# Side-chain changes in an antibody Fv modelled against a DUF4926 protein

The starting design is an antibody Fv that sits against the strands and adjoining loops of a DUF4926 domain-containing protein from Cyanobacteriota. All structures and shifts in binding described here are computed, not measured.

Target sequence, possibly one domain of the protein: MSRVSDRPQTAVPSACHIQLAEVMELNDPNQAWQVRSGTVVLCRIVDGVQQCFFTAHAGEVIFGVPTQDSELVAIAIEPATITAIS

Starting design: VH: EVQLVQSGAEVKKPGSSVKVSCKASGGTFLKSRISWVRQAPGQGLEWMGVILTIVDMTNYAQKFQGRVTITADESTSTAYMELSSLRSEDTAVYYCARADNRSYTLDSWGQGTLVTVSS VL: NFMLTQPHSVSESPGKTVTISCTRSSGSIGSDSVQWYQQRPGSAPTTVIYEDSKRPSGVPDRFSGSIDSSSNSASLTISGLKTEDEADYYCQSSDISIFLEVFGGGTKLTVL

Predicted starting complex, target first:
């Protein structure tokens, strides 16, 4: 007999909606997302200087990074839905 | 805290253009929305447009579509508003105002730039 | 696109309470945050309420904001009214689906 309930039932991917012009921080290196709809632009910010380097459309994957001296953000240029990937 | 300092007052003739600058300091320019809002003498605040500085994404009020251009120069932390085909009705104080990326709150305002359009 | 409608003017005596309304013409007032700005003559506006009811640092707690879904409106309430509260007040919200900002027409507050 088992009394311990298993918590892995949180495997349903969480979805995040990014509104037009909304900026989402990608500061968790253990988190990845797949774009389900819409369009996001990825930008890296280092010491106040941005470099936008990728435009992600539906089907494409975006990854978080650790941010000690820089940060990674996603900006919706069309309203977007993204889902977490394990 | 963000401080916004605008360029000085201008006197313009009808049919010309004006370009007002808005320099941000003491805060983050790149994640800001910079809105431009004008106020004619004795009138209320009138929104003209906005730029999301990190990707140069803009939108303009329908009234100004085709006459206004809002730009940003990240390297100098400066936003610009250019209004063309000036008429006397464009005489106003022009403000820039900054919002952070999520709240849509205009939490810092420039001091305003008086633009006078007269023959 | 929606409009925000404010009364043109309100007045009240020192020490009393005044409420300025801001009515949204279409869509829900609760869909987008509401800000309130104070503007004194010759000066740039300053924020007194943001995100419906929050006060920036330095704004006294006699300033409060609220929204009412049944009337589709926001309100700015100033209690313990002081003569220095005499100013123009603007509500503002956004249509975030199209990257658009909307201002109310402004309300002149007179403290008698």
């Amino acid at each position: 007999m088992s009394r311990v309930s298993d918590r892995p039932q949180t495997a349903v991917p969480s979805a995040c909606h990014i509104q037009l012009a909304e900026v989402m921080e990608l500061n968790d290196p253990n988190q990845a997302w797949q774009v389900r709809s819409g369009t996001v632009v990825l930008c890296r910010i280092v010491d106040g200087v941005q470099q936008c380097f990728f435009t992600a459309h539906a089907g494409e994957v975006i990854f978080g990074v650790p941010t000690q001296d820089s940060e990674l953000v996603a900006i919706a240029i069309e309203p977007a839905t993204i889902t977490a990937i394990s | 805290e963000v401080q916004l300092v605008q360029s000085g007052a201008e006197v313009k003739k009808p049919g010309s253009s004006v370009k007002v600058s808005c320099k941000a300091s003491g805060g983050t320019f790149l994640k800001s929305r910079i809105s431009w809002v004008r106020q004619a003498p004795g009138q209320g605040l009138e929104w003209m447009g906005v730029i999301l500085t990190i990707v140069d994404m803009t939108n303009y009020a329908q009234k100004f579509q085709g006459r206004v251009t809002i730009t940003a120069d990240e390297s100098t932390s400066t936003a610009y508003m250019e209004l063309s085909s000036l008429r006397s009705e464009d005489t106003a104080v022009y403000y820039c105002a900054r919002a952070d990326n999520r709240s849509y709150t205009l939490d810092s305002w420039g001091q305003g730039t008086l633009v006078t359009v007269s023959s | 696109n929606f409009m925000l409608t404010q009364p043109h003017s309100v007045s009240e005596s020192p020490g009393k309470t005044v409420t300025i309304s801001c009515t949204r013409s279409s869509g829900s007032i609760g869909s987008d945050s509401v800000q309130w700005y104070q503007q004194r003559p010759g000066s740039a506006p300053t924020t007194v309420i943001y995100e419906d009811s929050k006060r920036p640092s330095g704004v006294p707690d006699r300033f409060s904001g609220s929204i009412d879904s049944s009337s589709n409106s926001a309100s700015l309430t100033i209690s313990g009214l002081k003569t220095e509260d005499e100013a123009d007040y603007y509500c503002q919200s956004s249509d975030i689906s199209i990257f658009l900002e909307v201002f109310g027409g402004g309300t002149k507050l007179t403290v008698l």

Numbering is sequential along each chain, and binder residues are marked VH or VL. In CDR-H2, VH L52, I54, V55 and M57 cover a largely hydrophobic surface of target L20, A21, V41, C43, I75 and I77, and VH I54 forms a backbone hydrogen bond with target Q50. In CDR-H1, VH L30 rests against target I45, G48 and Q50, while VH K31 forms salt bridges with target E25 and E71. CDR-H3 reaches target V23, and CDR-L3 meets target Q19 and A21.

1. VH R33M replaces a CDR-H1 arginine that only grazes target A21 and E22. Predicted binding is improved, and the variant becomes the current lead. Methionine settles against target A21, while VH N101 and Y104 gain hydrogen bonds to the target backbone at A21 and L20, respectively. Contacts with target V23 and I75 are lost. A flexible, uncharged side chain probably suits the alanine better.

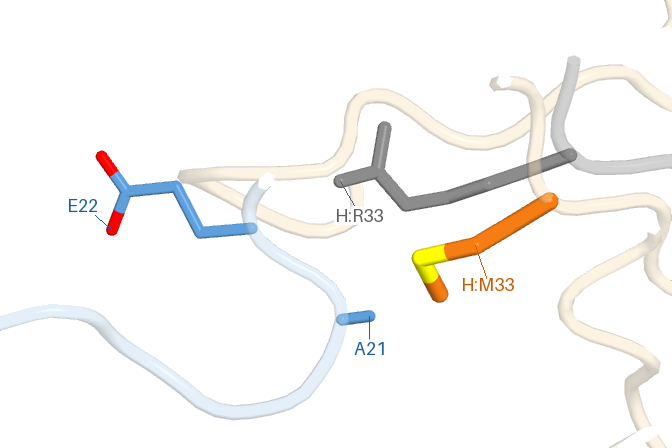
VH R33M beside target A21 and E22, with the old side chain gray, the new one orange and target residues blue. Here and below, any dashes link polar atoms that lie close in one sampled model; the text follows the consensus of the predictions, so the two can differ.

2. VH D100L alters a CDR-H3 aspartate with no stable target contact. The variant ranks worse than the current lead. Leucine also finds no partner, and VH Y104 loses its hydrogen bond, so the aspartate may help to shape the loop.

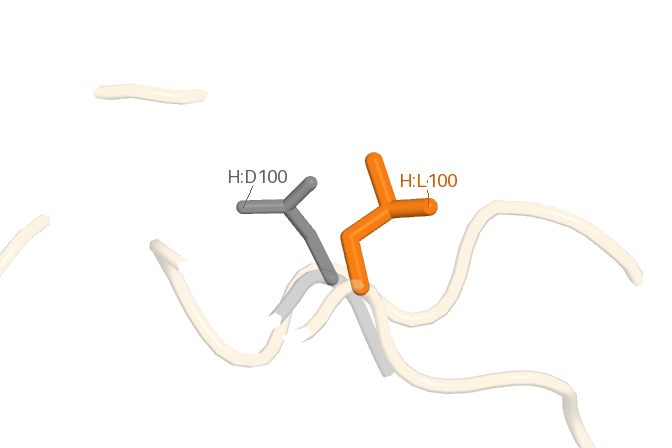
VH D100L, with no target residue near enough to draw.

3. VH L30I exchanges the leucine lying against target I45 and Q50 for its isomer. Predicted binding is essentially unchanged, and leucine stays. Isoleucine keeps both contacts, suggesting that branching matters little here.

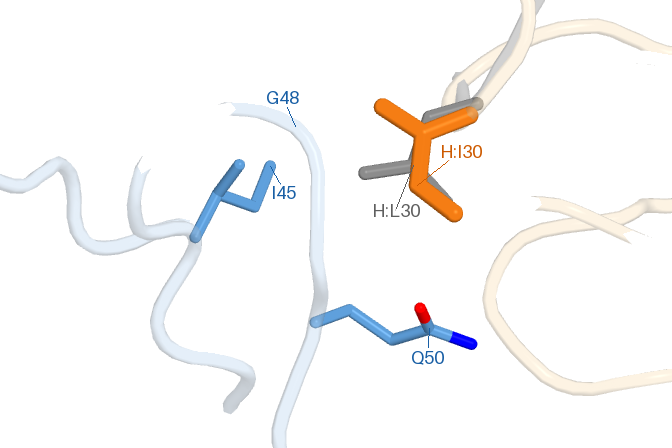
VH L30I with target I45, G48 and Q50.

4. VH M57T changes the CDR-H2 methionine that touches target L20 and I77. The result is far inferior by the score. No reliable pose emerges; threonine is plausibly too short and polar to span these two hydrophobic residues.

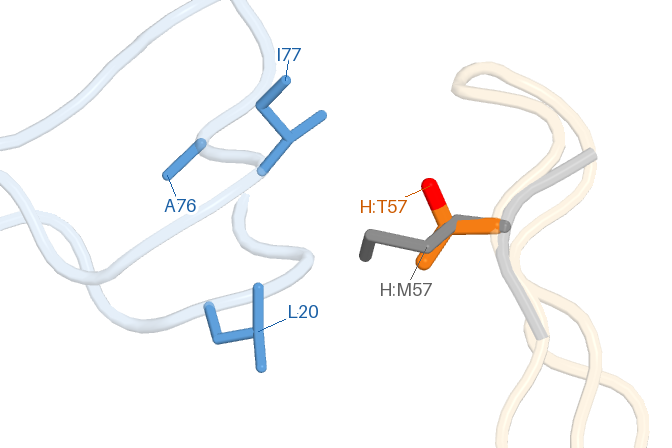
VH M57T laid onto the earlier pose, with target L20, A76 and I77.

5. VH L30S puts serine in place of the leucine contacting target I45 and Q50. Predicted binding is sharply reduced. The Fv cannot be placed with confidence, perhaps because a small polar group leaves target I45 uncovered.

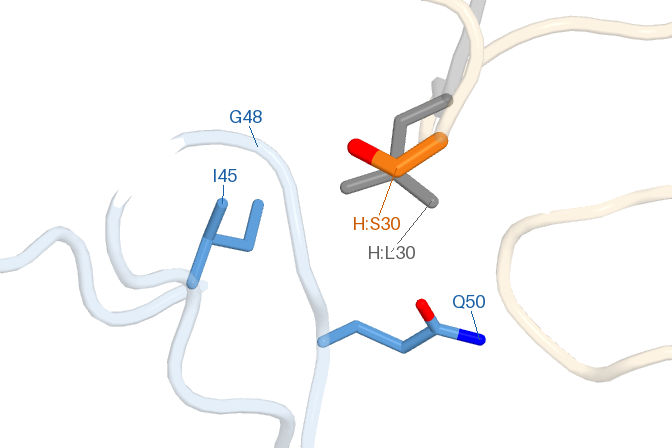
VH L30S laid onto the earlier pose, with target I45, G48 and Q50.

6. VH L30R substitutes arginine for the same leucine beside target I45 and Q50. The variant ranks about level with the current lead and is not kept. Arginine hydrogen-bonds to target Q50 in a shifted pose that lacks both VH K31 salt bridges. New CDR-H2 contacts with target A21 and I77 may offset the loss.

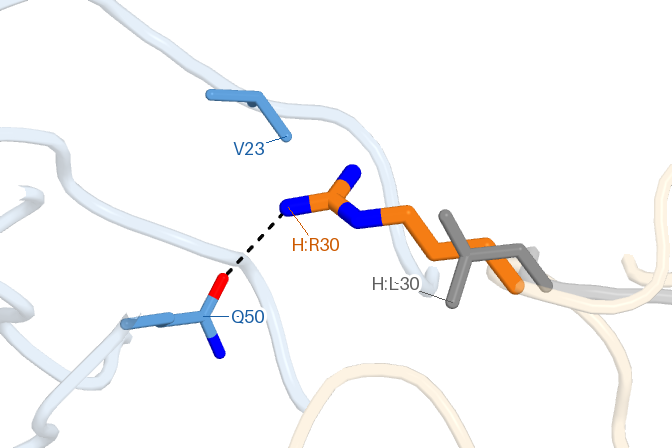
VH L30R with target V23 and Q50, the earlier binder laid onto the new pose.

7. VL I96R replaces the CDR-L3 isoleucine resting on target Q19. This variant is predicted to bind better and becomes the current lead. Arginine touches the same residue, so the contacts do not explain the gain, although a polar side chain may be a better neighbour for glutamine.

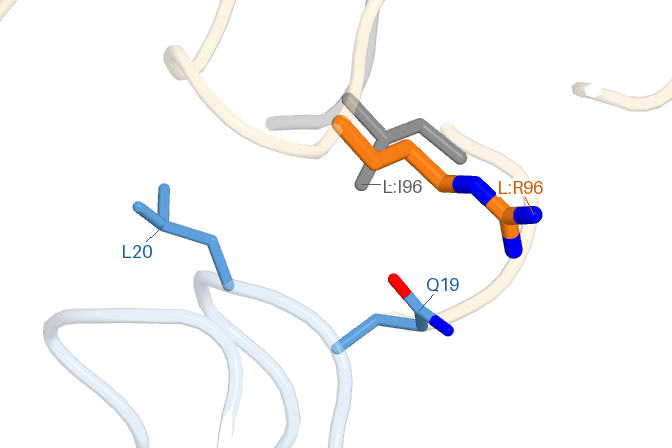
VL I96R with target Q19 and L20.

8. VH Y104G removes the CDR-H3 tyrosine that hydrogen-bonds to the backbone of target L20. The modelled interface deteriorates greatly. Glycine makes no lasting contact, and VH R102 loses its contact with target E22, although VL R96 now bonds to the target L20 backbone. The tyrosine probably braces its loop as well as supplying a bond.

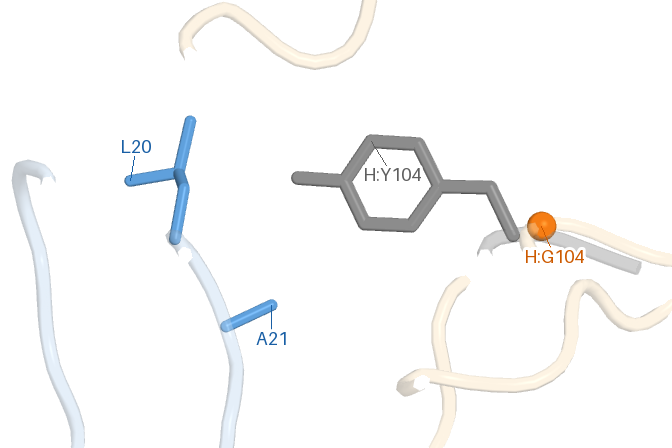
VH Y104G with target L20 and A21.

9. VH L52I alters the CDR-H2 leucine that lies against target A21. It ranks far worse, and no dependable pose is found. Since size and hydrophobicity are conserved, branching nearer the backbone is the likely difficulty.

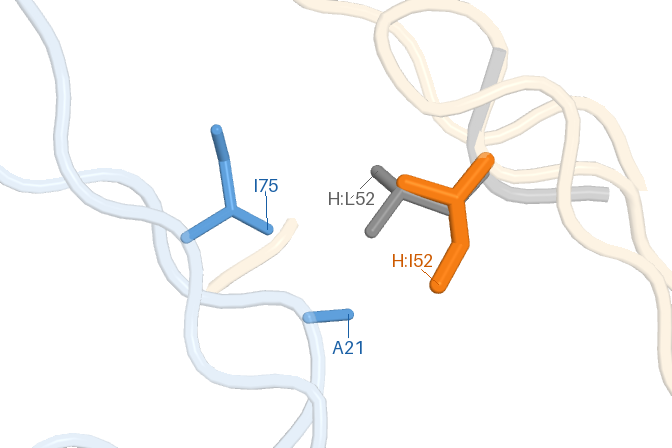
VH L52I laid onto the earlier pose, with target A21 and I75.

10. VH Y104E puts glutamate in place of the tyrosine bonded to target L20. Predicted binding is greatly reduced. Glutamate holds no steady contact, and VH M33 and N101 both release target A21. New contacts elsewhere, including a bond from VL R96 to target L20, apparently cannot replace the aromatic side chain.

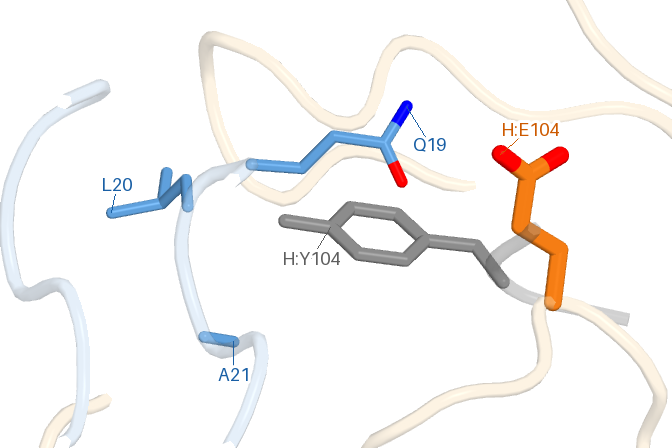
VH Y104E with target Q19, L20 and A21.

11. VH R102F changes the CDR-H3 arginine lying against target E22. By the score, the variant is much inferior. Phenylalanine makes no persistent contact, and the loss of a positive charge beside the glutamate is a likely cause.

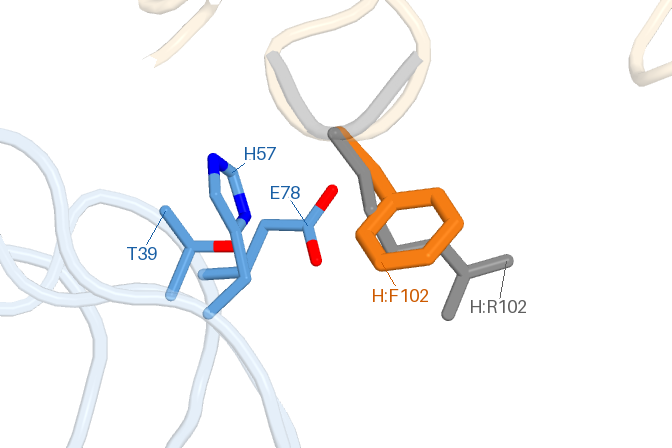
VH R102F with target T39, H57 and E78, the earlier binder laid onto the new pose.

12. VH M33F exchanges the methionine on target A21 for phenylalanine. The design is predicted to bind far worse, and its placement is uncertain. A rigid ring may not fit where a slender, flexible chain does.

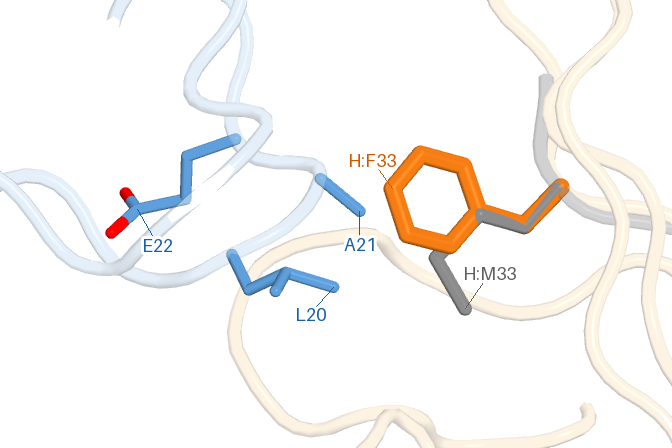
VH M33F laid onto the earlier pose, with target L20, A21 and E22.

13. VH N101T replaces the CDR-H3 asparagine that hydrogen-bonds to the backbone of target A21. The modelled interface deteriorates. Threonine only brushes target L20 through V23, and VH M33 loses its contact with target A21. The shorter polar group probably cannot reach the backbone.

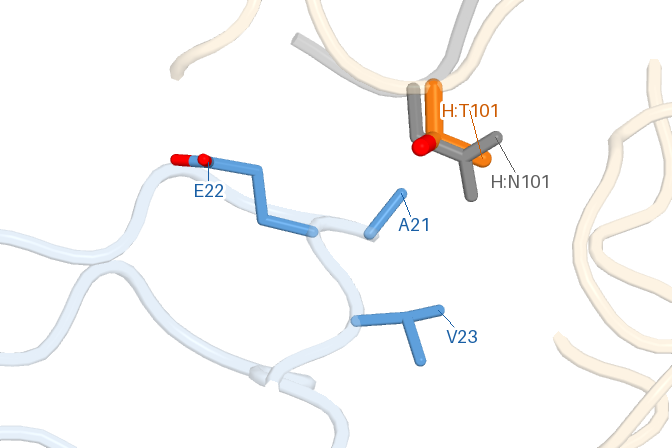
VH N101T with target A21, E22 and V23.

14. VH Y104K substitutes lysine for the tyrosine bonded to the target L20 backbone. The variant ranks far worse and yields no trustworthy pose. Together with rounds 8 and 10, this suggests that length and polarity cannot stand in for a hydroxyl-bearing ring.

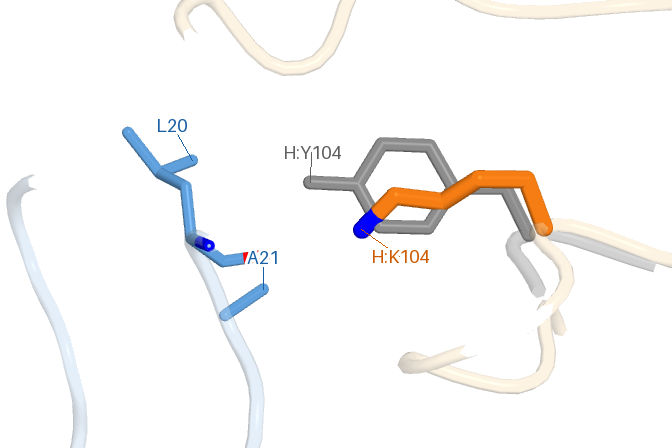
VH Y104K laid onto the earlier pose, with target L20 and A21.

15. VH L30A shortens the leucine that meets target I45 and Q50. Predicted binding is strongly reduced. Alanine merely skims target G48 and Q50, and VH I54 loses its backbone hydrogen bond to the latter. As isoleucine and arginine are tolerated and serine is not, this position seems chiefly to need bulk.

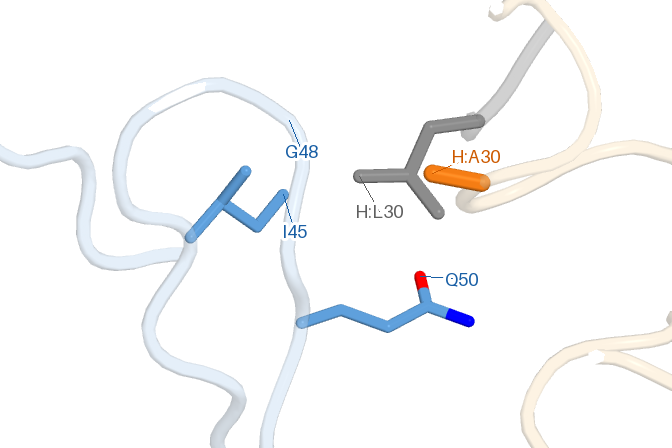
VH L30A with target I45, G48 and Q50.

16. VH T53I alters a CDR-H2 threonine in marginal contact with target Q50. The modelled interface improves greatly, and the variant becomes the current lead. Isoleucine is equally marginal there, but VH V55 regains the contact with target I75 lost in round 1. The effect may therefore be indirect, through better seating of the loop.

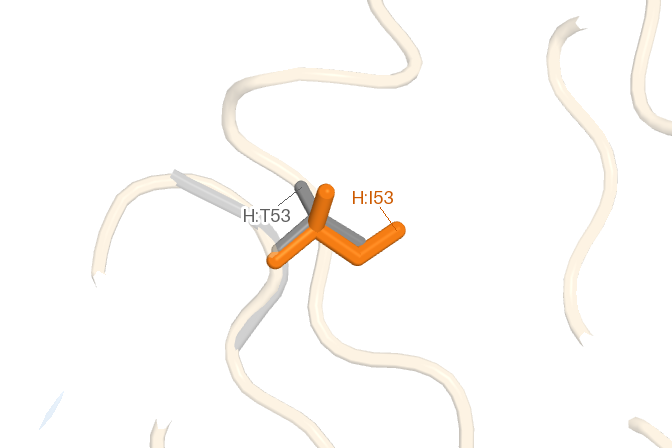
VH T53I, with no target residue near enough to draw.

17. VL F99Y adds a hydroxyl to the CDR-L3 phenylalanine covering target L20 and A21. It ranks worse than the current lead. Tyrosine retains only target L20, while VH M57 loses that residue and VL R96 loses target Q19. The hydroxyl may disturb a nonpolar junction between VH and VL.

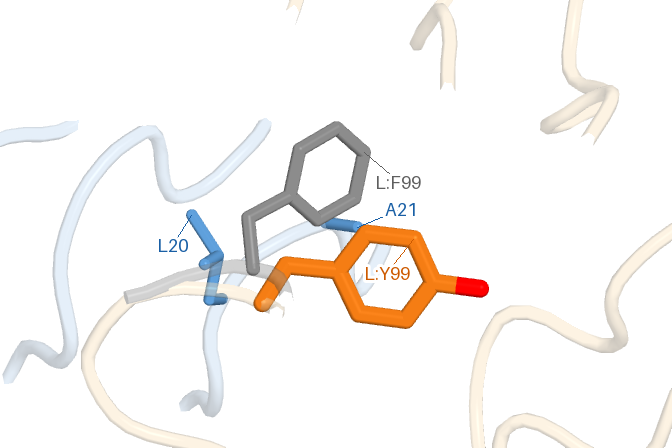
VL F99Y with target L20 and A21.

The best design overall carries VH R33M/T53I and VL I96R. It is predicted to bind far better than the start, and its interface is modelled with confidence.

Final design: VH: EVQLVQSGAEVKKPGSSVKVSCKASGGTFLKSMISWVRQAPGQGLEWMGVILIIVDMTNYAQKFQGRVTITADESTSTAYMELSSLRSEDTAVYYCARADNRSYTLDSWGQGTLVTVSS VL: NFMLTQPHSVSESPGKTVTISCTRSSGSIGSDSVQWYQQRPGSAPTTVIYEDSKRPSGVPDRFSGSIDSSSNSASLTISGLKTEDEADYYCQSSDRSIFLEVFGGGTKLTVL

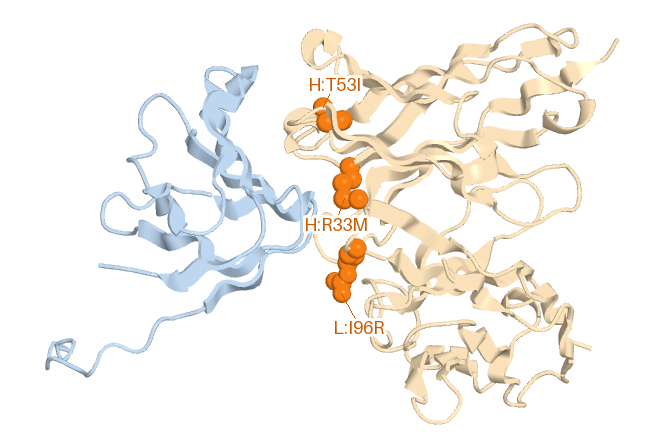
The final complex, with the target pale blue, the binder pale orange and the side chains that differ from the start as orange spheres.

Against this target, the predictions favor closely fitted nonpolar side chains around target L20 and A21: methionine at VH 33 and 57, leucine at VH 52 and phenylalanine at VL 99. VH I54 and V55 extend this cover over target V41, C43 and I75, apparently supported by isoleucine at VH 53. VH 30 needs a sizeable side chain near target I45 and Q50, with leucine or isoleucine preserving the pose.

Polar contacts complete the modelled interface. VH N101 and Y104 hydrogen-bond to the target backbone, VH K31 pairs with target E25 and E71, and VH R102 pairs with target E22. Arginine is preferred to isoleucine at VL 96, beside target Q19. The predictions disfavor small residues at VH 30, threonine at VH 57, a ring at VH 33 and every tested replacement in CDR-H3, even at VH D100, which has no stable target contact. Near target A21, changes as conservative as VH L52I and VL F99Y are also best avoided.